# A minibinder on the strands and loops of pyridoxamine 5'-phosphate oxidase

The surface covered on this target, pyridoxamine 5'-phosphate oxidase from Microbacteriaceae, is a patch of strands bordered by loops. The binder is a helical miniprotein of 77 residues. All structures and binding outcomes here are computed, not measured.

Target sequence: MRHGWITTLRRDGSPRTSRVWFVESGGGIWLATAEANRKVADIRRDARSTFAIEGCHGAQAMTASIEPIDSELGVLASFKRDYDGWDAADSAVDGPRVLIRLTPASHVSL

Starting binder: SIIKELKKKNDELIKLFQKSDVDDELAEKFFAVNGLVAMFLAAVSAGKISPKEIEKQAKKLIKKLKKLKKEIEKELQ

In silico complex, binder last:
């Protein structure tokens, strides 16, 4: 099991930062979270985000998108494999879930 | 330049954090500030911020980095 840190932007531009489970697939990073989670509203309003893999590196600028929970069955399978059979699509505890896809933001190297 | 100073302060803080065993609350603060810096530098690189705003925002971020560095150093004592 691995953790990362996602940062999204509130309406006033302040950061919302949380520690999350994630999987890497297709050159991107994927999270599963309740659609009602405030980070989902942040991303729908402003796709700018960052991600840092715990123990590996500082935050990297990312573009976030919200995808249907069942849009990537390989991602759901990876969550089950890597997180003790966790069903990322389960809605019984916190309602419907979505995927968050993080891809590197385009920029000139700094 | 102010961007060079920001990058230096950010890199120093990342290195300090990687050597530190801070609690989750302080780790959250670190990744929040580190995230803001990463987003800001990406926007500067993309030419999306005026020179006047660059100086203003970079100064704010440097202050946040200095404050956070002190908080982390205090935890190591």
């Amino acid at each position: 099991m691995r953790h990362g840190w996602i940062t999204t932007l509130r309406r006033d531009g302040s950061p919302r930062t949380s520690r999350v489970w994630f999987v890497e697939s297709g050159g991107g990073i994927w999270l599963a979270t309740a659609e009602a989670n405030r980070k989902v509203a942040d991303i729908r309003r402003d796709a700018r985000s960052t991600f840092a893999i715990e123990g590996c590196h500082g935050a990297q600028a990312m573009t976030a998108s919200i995808e249907p929970i069942d849009s990537e069955l390989g991602v759901l399978a990876s969550f089950k494999r890597d997180y003790d059979g966790w069903d990322a699509a389960d809605s019984a505890v916190d309602g419907p879930r979505v995927l968050i896809r993080l891809t590197p933001a385009s920029h000139v190297s700094l | 330049s102010i961007i060079k100073e920001l990058k230096k302060k950010n890199d120093e803080l990342i290195k300090l954090f990687q050597k530190s065993d801070v609690d989750d609350e302080l780790a959250e603060k670190f990744f929040a500030v580190n995230g803001l810096v990463a987003m800001f530098l990406a926007a500067v690189s993309a030419g999306k911020i005026s020179p006047k705003e660059i100086e203003k925002q970079a100064k704010k971020l440097i202050k946040k980095l200095k404050k956070l560095k002190k908080e982390i150093e205090k935890e190591l004592q």

The binder's helix 2 lies across the target's strands, meeting Trp5, Pro15 and Thr50, among others. Helix 1 reaches the target's loop residues Gly58 and Leu110. Swaps always name binder residues. Each variant is built from and compared with the reference, the best design so far, which is initially the starting binder.

## Along the length of helix 2

Should Gln18Asn + Phe31Leu + Leu36Phe be carried forward?

Result: No; it is predicted to undermine binding severely. In the reference, Phe31 rests on target Trp5 and Ala52, Leu36 meets target Pro15, and Gln18 grazes a target loop. The variant has no reliable placement, so its contacts cannot explain the loss.

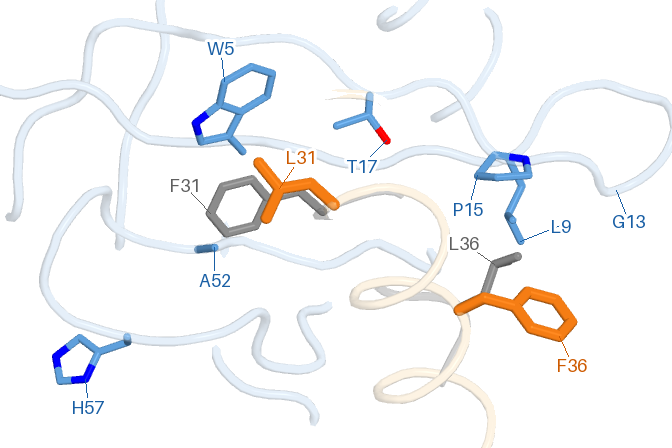
Phe31Leu and Leu36Phe, with old side chains gray and new ones orange, near target Trp5, Pro15 and Ala52 in blue. In every panel, a dashed line is a polar contact in that particular model; some don't hold up in repeat predictions, and the text doesn't count them.

Does Phe31Tyr + Ala32Leu give the target a stronger partner?

Result: No, a far weaker one is predicted. Both positions keep their target neighbours, but binder Ala27 leaves target Trp5 and binder Met39 leaves target Arg48. A bulky leucine against target Pro15 may prop the helix away.

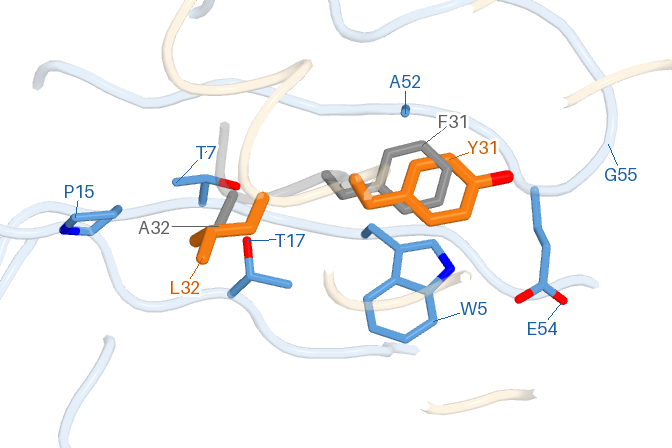
Phe31Tyr and Ala32Leu near target Trp5, Pro15 and Ala52.

How does Leu36Tyr + Ser45Thr look for binding?

Result: Poor; modelled binding deteriorates sharply. Position 36 trades target Pro15 for Leu9, while position 45 gives up target Leu110 and only brushes His107. Disturbing two separate supports may explain the loss.

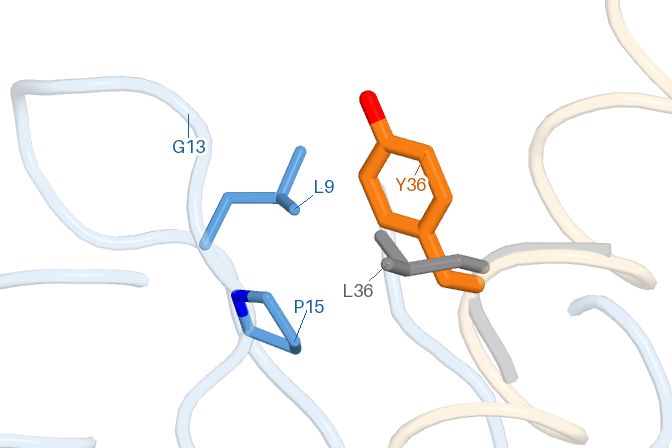
Leu36Tyr near target Leu9, Gly13 and Pro15.

Does the Glu28Asp + Phe31Glu + Ala38Asp variant bind more tightly than the reference?

Result: No; predicted binding is far weaker, with no dependable pose. Originally Glu28 and Phe31 both lean on target Trp5, and Ala38 skims target Thr50, Ala59 and Ala61. Burying new charges against these uncharged residues is probably costly.

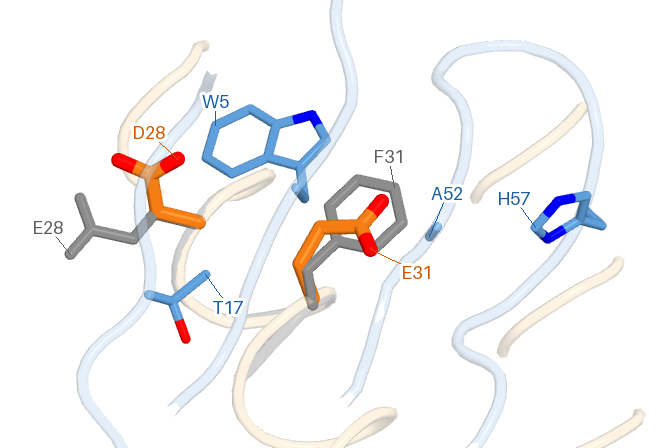
Phe31Glu and Glu28Asp, laid onto the reference pose, near target Trp5, Thr17 and Ala52.

Is Ala32Tyr + Ser45Val worse at binding than the reference?

Result: Yes, far worse in the prediction. Tyr32 stays on target Pro15, and position 45 moves from target Leu110 to Val108. Binder Ala27 and Glu28 lose target Trp5 and Thr17 respectively, again suggesting crowding at position 32.

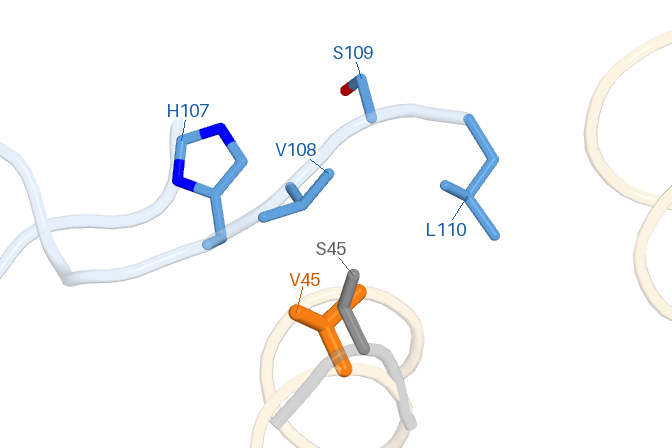
Ser45Val near target Val108 and Leu110.

## The middle of the binding face

Should Phe31Met + Ala38Gln be kept?

Result: No; computed binding falls steeply. Met31 retains target Trp5 and Ala52, and Gln38 meets target Ala59 more fully than alanine does, but the binder shifts. These contacts alone do not explain the decline.

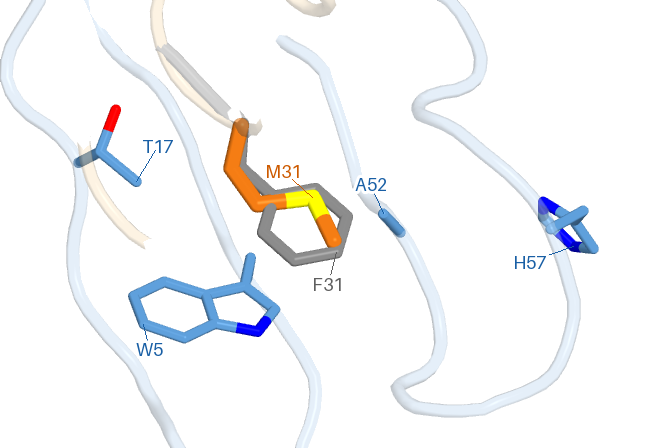
Phe31Met near target Trp5 and Ala52.

Does Lys7Val + Asp24Ala + Met39Trp make a stronger partner?

Result: No, the model gives a much weaker one and cannot place it confidently. In the reference, Lys7 lies on target Leu110, Asp24 grazes target Trp5, and Met39 nestles among target Leu9, Arg48, Ser49 and Thr50. Rigid tryptophan may not fit where flexible methionine does.

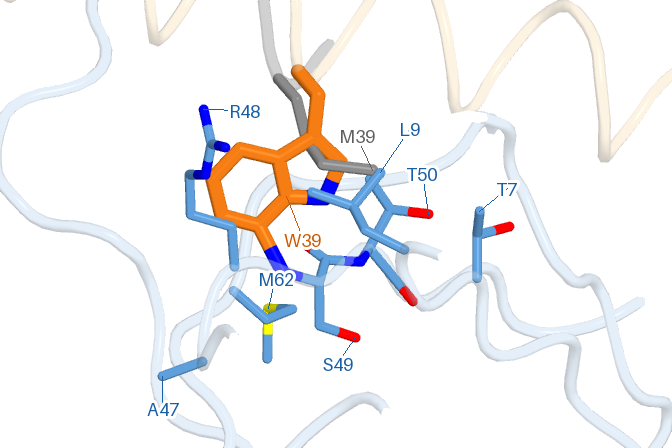
Met39Trp near target Leu9, Arg48, Ser49 and Thr50.

What is the outlook for Gly35Arg + Leu36Ile + Ser45Ala?

Result: Poor; predicted binding deteriorates greatly, and no clear pose emerges. Reference Gly35 lightly touches target Thr50 and Ala59, perhaps leaving no room for arginine. The other swaps alter residues resting on target Pro15 and Leu110 and could also contribute.

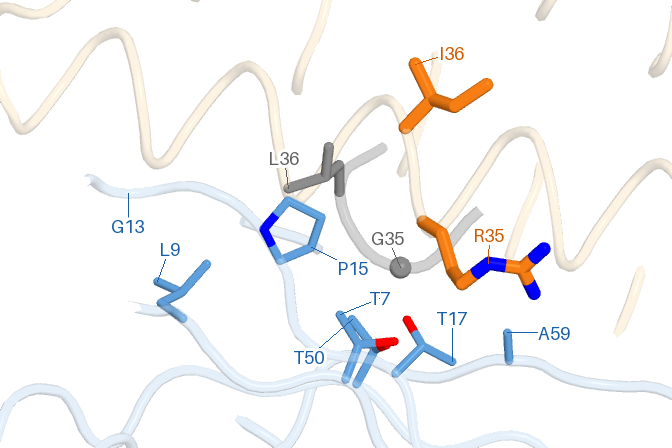
Gly35Arg and Leu36Ile near target Pro15, Thr50 and Ala59.

Does Phe31Val + Ala32Leu tighten binding?

Result: No; binding is expected to be far weaker, and the pose is uncertain. The swaps remove a ring beside target Trp5 and add bulk beside target Pro15, plausibly spoiling the fit at both.

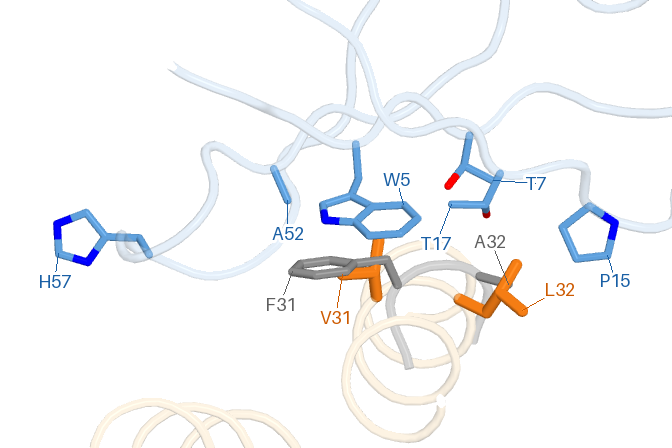
Phe31Val and Ala32Leu near target Trp5, Pro15 and Ala52.

Is Glu28Arg + Phe31Tyr + Leu36Arg a worse binder than the reference?

Result: Yes, it is predicted to be worse. All three positions keep their target neighbours, though binder Met39 loses target Arg48. Arginine's long hydrocarbon stem may preserve the packing while its charge suits the site less well.

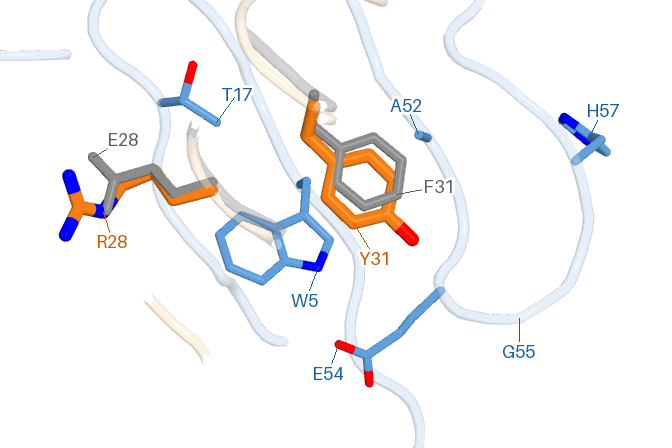
Phe31Tyr and Glu28Arg near target Trp5, Thr17 and Ala52.

## The strands and the Gly58 loop of the target

Should Lys7Ala + Asn34Asp + Leu36Phe be adopted?

Result: No; it is predicted to undermine binding badly. Asp34 preserves asparagine's hydrogen bond to the backbone of target Ala59. However, Ala7 no longer reaches target Leu110, Phe36 only skims target Pro15 and its neighbours, and binder Glu28 loses target Thr17. Looser packing is a plausible cause.

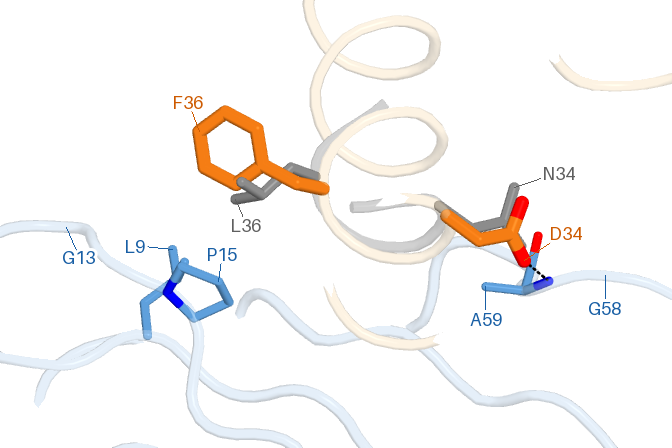
Asn34Asp and Leu36Phe near target Pro15, Gly58 and Ala59.

Does the target gain a stronger partner from Gln18Glu + Leu36Asp + Leu41Val?

Result: No, a far weaker one, as modelled. Positions 18 and 41 lose their light loop contacts, and the binder shifts. Asp36 stays on target Pro15 and hydrogen-bonds to Thr17, and binder Glu28 trades target Thr17 for a salt bridge with Arg19. Binder Ala27 and Ala32 leave target Trp5 and Pro15, losses the new polar contacts apparently cannot offset.

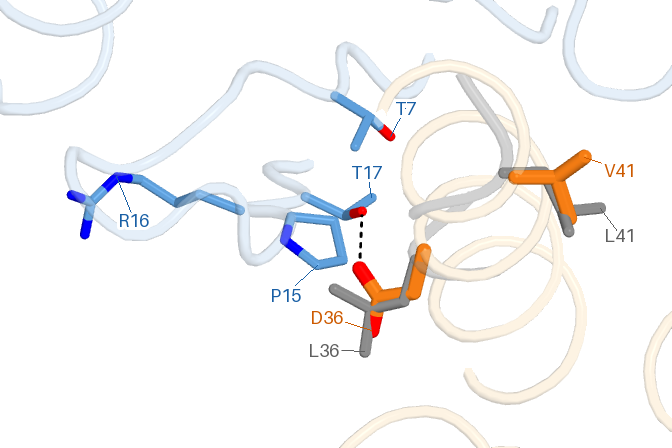
Leu36Asp and Leu41Val, with the old binder laid onto the new pose, shown with target Pro15 and Thr17.

How does Phe31Val + Ala38Ser look?

Result: Poor; computed binding drops sharply. Position 31 keeps target Trp5 but exchanges Ala52 for Thr17, and binder Ala27 loses target Trp5. Ser38 gains a hydrogen bond to target Ala59's backbone, and binder Asp24 a salt bridge to target Arg19. These additions may be worth less than the missing ring.

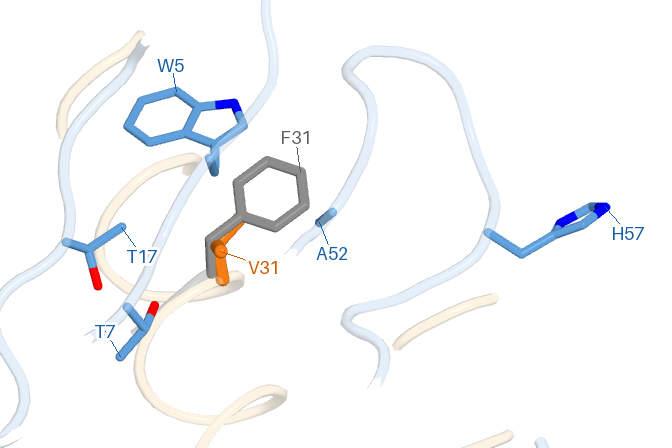
Phe31Val near target Trp5, Thr17 and Ala52.

Does Ala27Leu + Glu28Asp + Asn34Leu hold the target more tightly?

Result: No; predicted binding is much weaker. Leu27 still meets target Trp5, but the shorter Asp28 hardly reaches target Trp5 or Thr17. Leu34 cannot reproduce asparagine's side-chain hydrogen bond to target Ala59, and binder Met39 loses target Arg48. These losses probably add up.

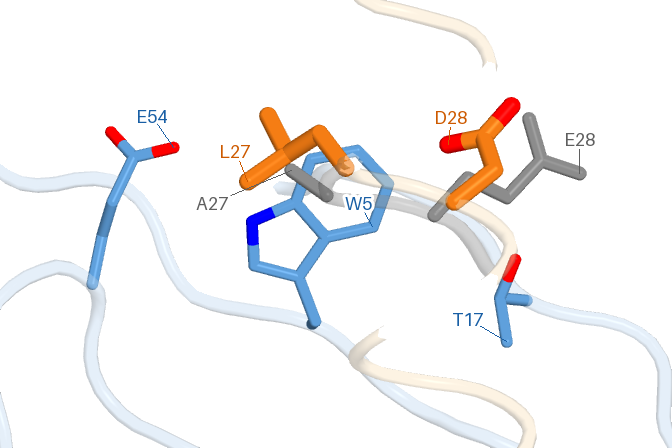
Glu28Asp and Ala27Leu near target Trp5, Thr17 and Glu54.

## The central patch and its rim

Does Leu36Tyr + Leu41Met bind worse than the reference?

Result: Yes, far worse by prediction, with no trustworthy pose. Reference Leu36 sits on target Pro15, while Leu41 just brushes target Leu110. Earlier rings at position 36 lose close contact with that proline, so tyrosine may be the wrong shape.

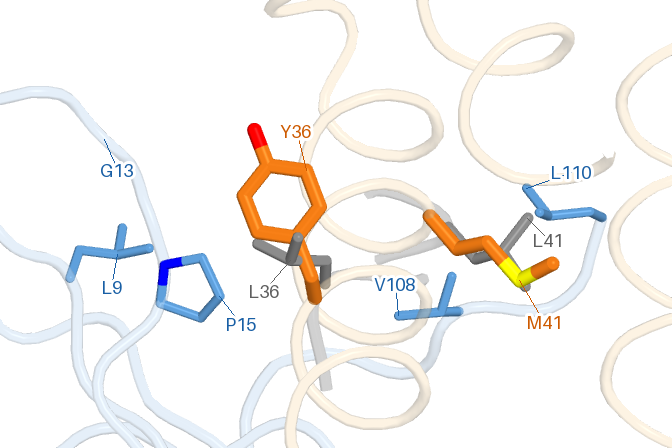
Leu36Tyr and Leu41Met near target Pro15, Val108 and Leu110.

Should Phe31Tyr + Ala38Met be carried forward?

Result: Yes; it is predicted to boost binding and becomes the reference. Tyr31 keeps target Trp5 and Ala52, and its backbone gains a hydrogen bond to target Thr7. Met38 presses against target Ala59, which alanine only grazes, although binder Asn34 loses its packing there. Methionine may fill spare space. Since Tyr31 also appears in weaker variants, context seems to matter, and neither swap earns sole credit.

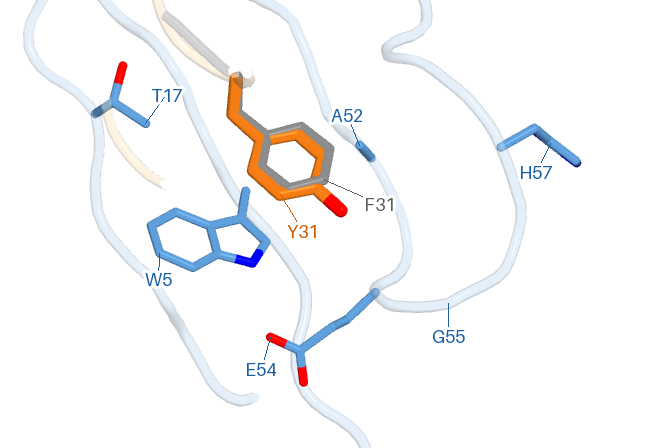
Phe31Tyr near target Trp5, Ala52 and Glu54.

Does Tyr31Asp + Met39Phe offer the target a stronger partner?

Result: No, a far weaker one is expected, without a credible pose. Aspartate puts a charge in place of the ring against target Trp5 and Ala52. Phenylalanine, like tryptophan, may be too rigid for methionine's niche by target Leu9 and Thr50.

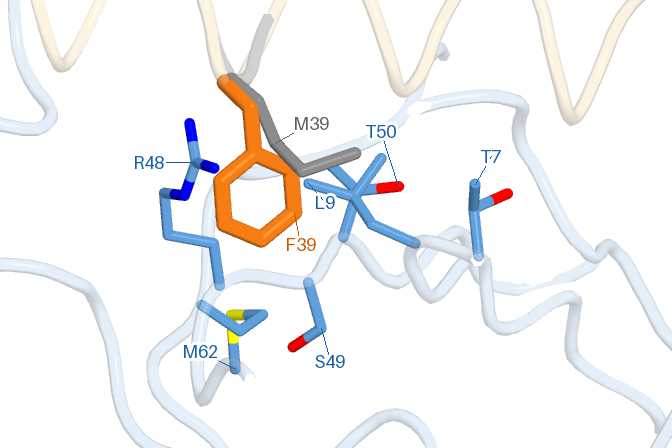
Met39Phe, laid onto the reference pose, near target Leu9, Arg48, Ser49 and Thr50.

Does Gln18Met + Ala32Ser + Lys64Met bind more tightly than the reference?

Result: Yes, it is predicted to bind more tightly, and it becomes the reference. Ser32 keeps alanine's contact with target Pro15 and adds a hydrogen bond to target Thr17, apparently fitting where larger residues crowd. Position 18 trades a hydrogen bond to target Cys56's backbone for packing against His57, and binder Ile14 regains target Gly58. Position 64, on helix 3, has no steady target contact before or after. The three contributions cannot be separated.

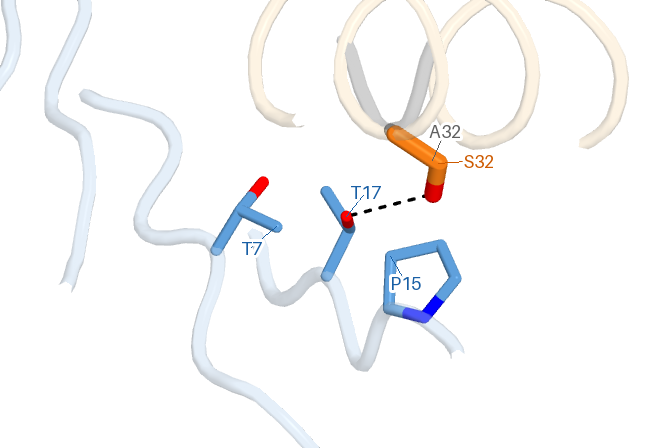
Ala32Ser near target Thr7, Pro15 and Thr17.

## The whole interface

The best design carries Gln18Met + Phe31Tyr + Ala32Ser + Ala38Met + Lys64Met. Its predicted binding is far better than the starting binder's, and its interface is modelled with confidence.

Final binder: SIIKELKKKNDELIKLFMKSDVDDELAEKFYSVNGLVMMFLAAVSAGKISPKEIEKQAKKLIKMLKKLKKEIEKELQ

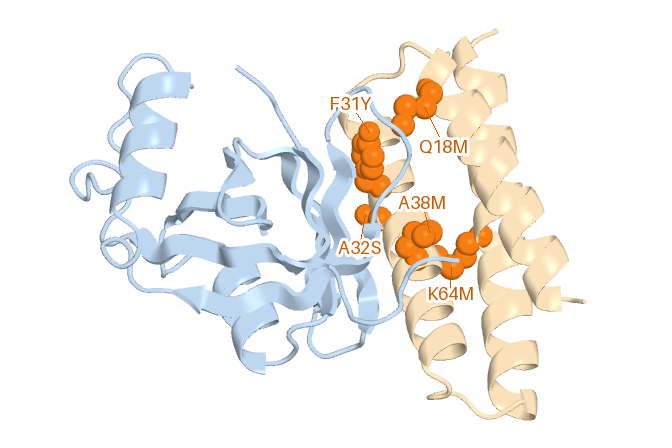
The final complex, with the target pale blue, the binder pale orange and side chains that differ from the start as orange spheres.

Because every variant combines swaps, preferences at single positions are inferences. On the binder's helix 2, which carries most of the interface, the predictions favor an aromatic ring at 31 against target Trp5 and Ala52, a small residue at 32 able to hydrogen-bond to target Thr17, and leucine at 36 on target Pro15. They also favor flexible, nonpolar methionine at both 38, against target Ala59, and 39, among target Leu9, Arg48, Ser49 and Thr50.

At the loops, the favored design keeps small polar side chains, Asn34 and Ser45, which hydrogen-bond to the target backbone at Ala59 and His107. Binder Ile14 and Met18 add nonpolar contact with target Gly58 and His57, while binder Lys7 and Leu41 cover target Leu110.

The predictions argue against small or acidic residues at binder position 31, bulk at 32 or 35, rings or charges at 36, polar residues at 38, and rigid rings at 39. They favor added hydrogen bonds only where the central packing is preserved.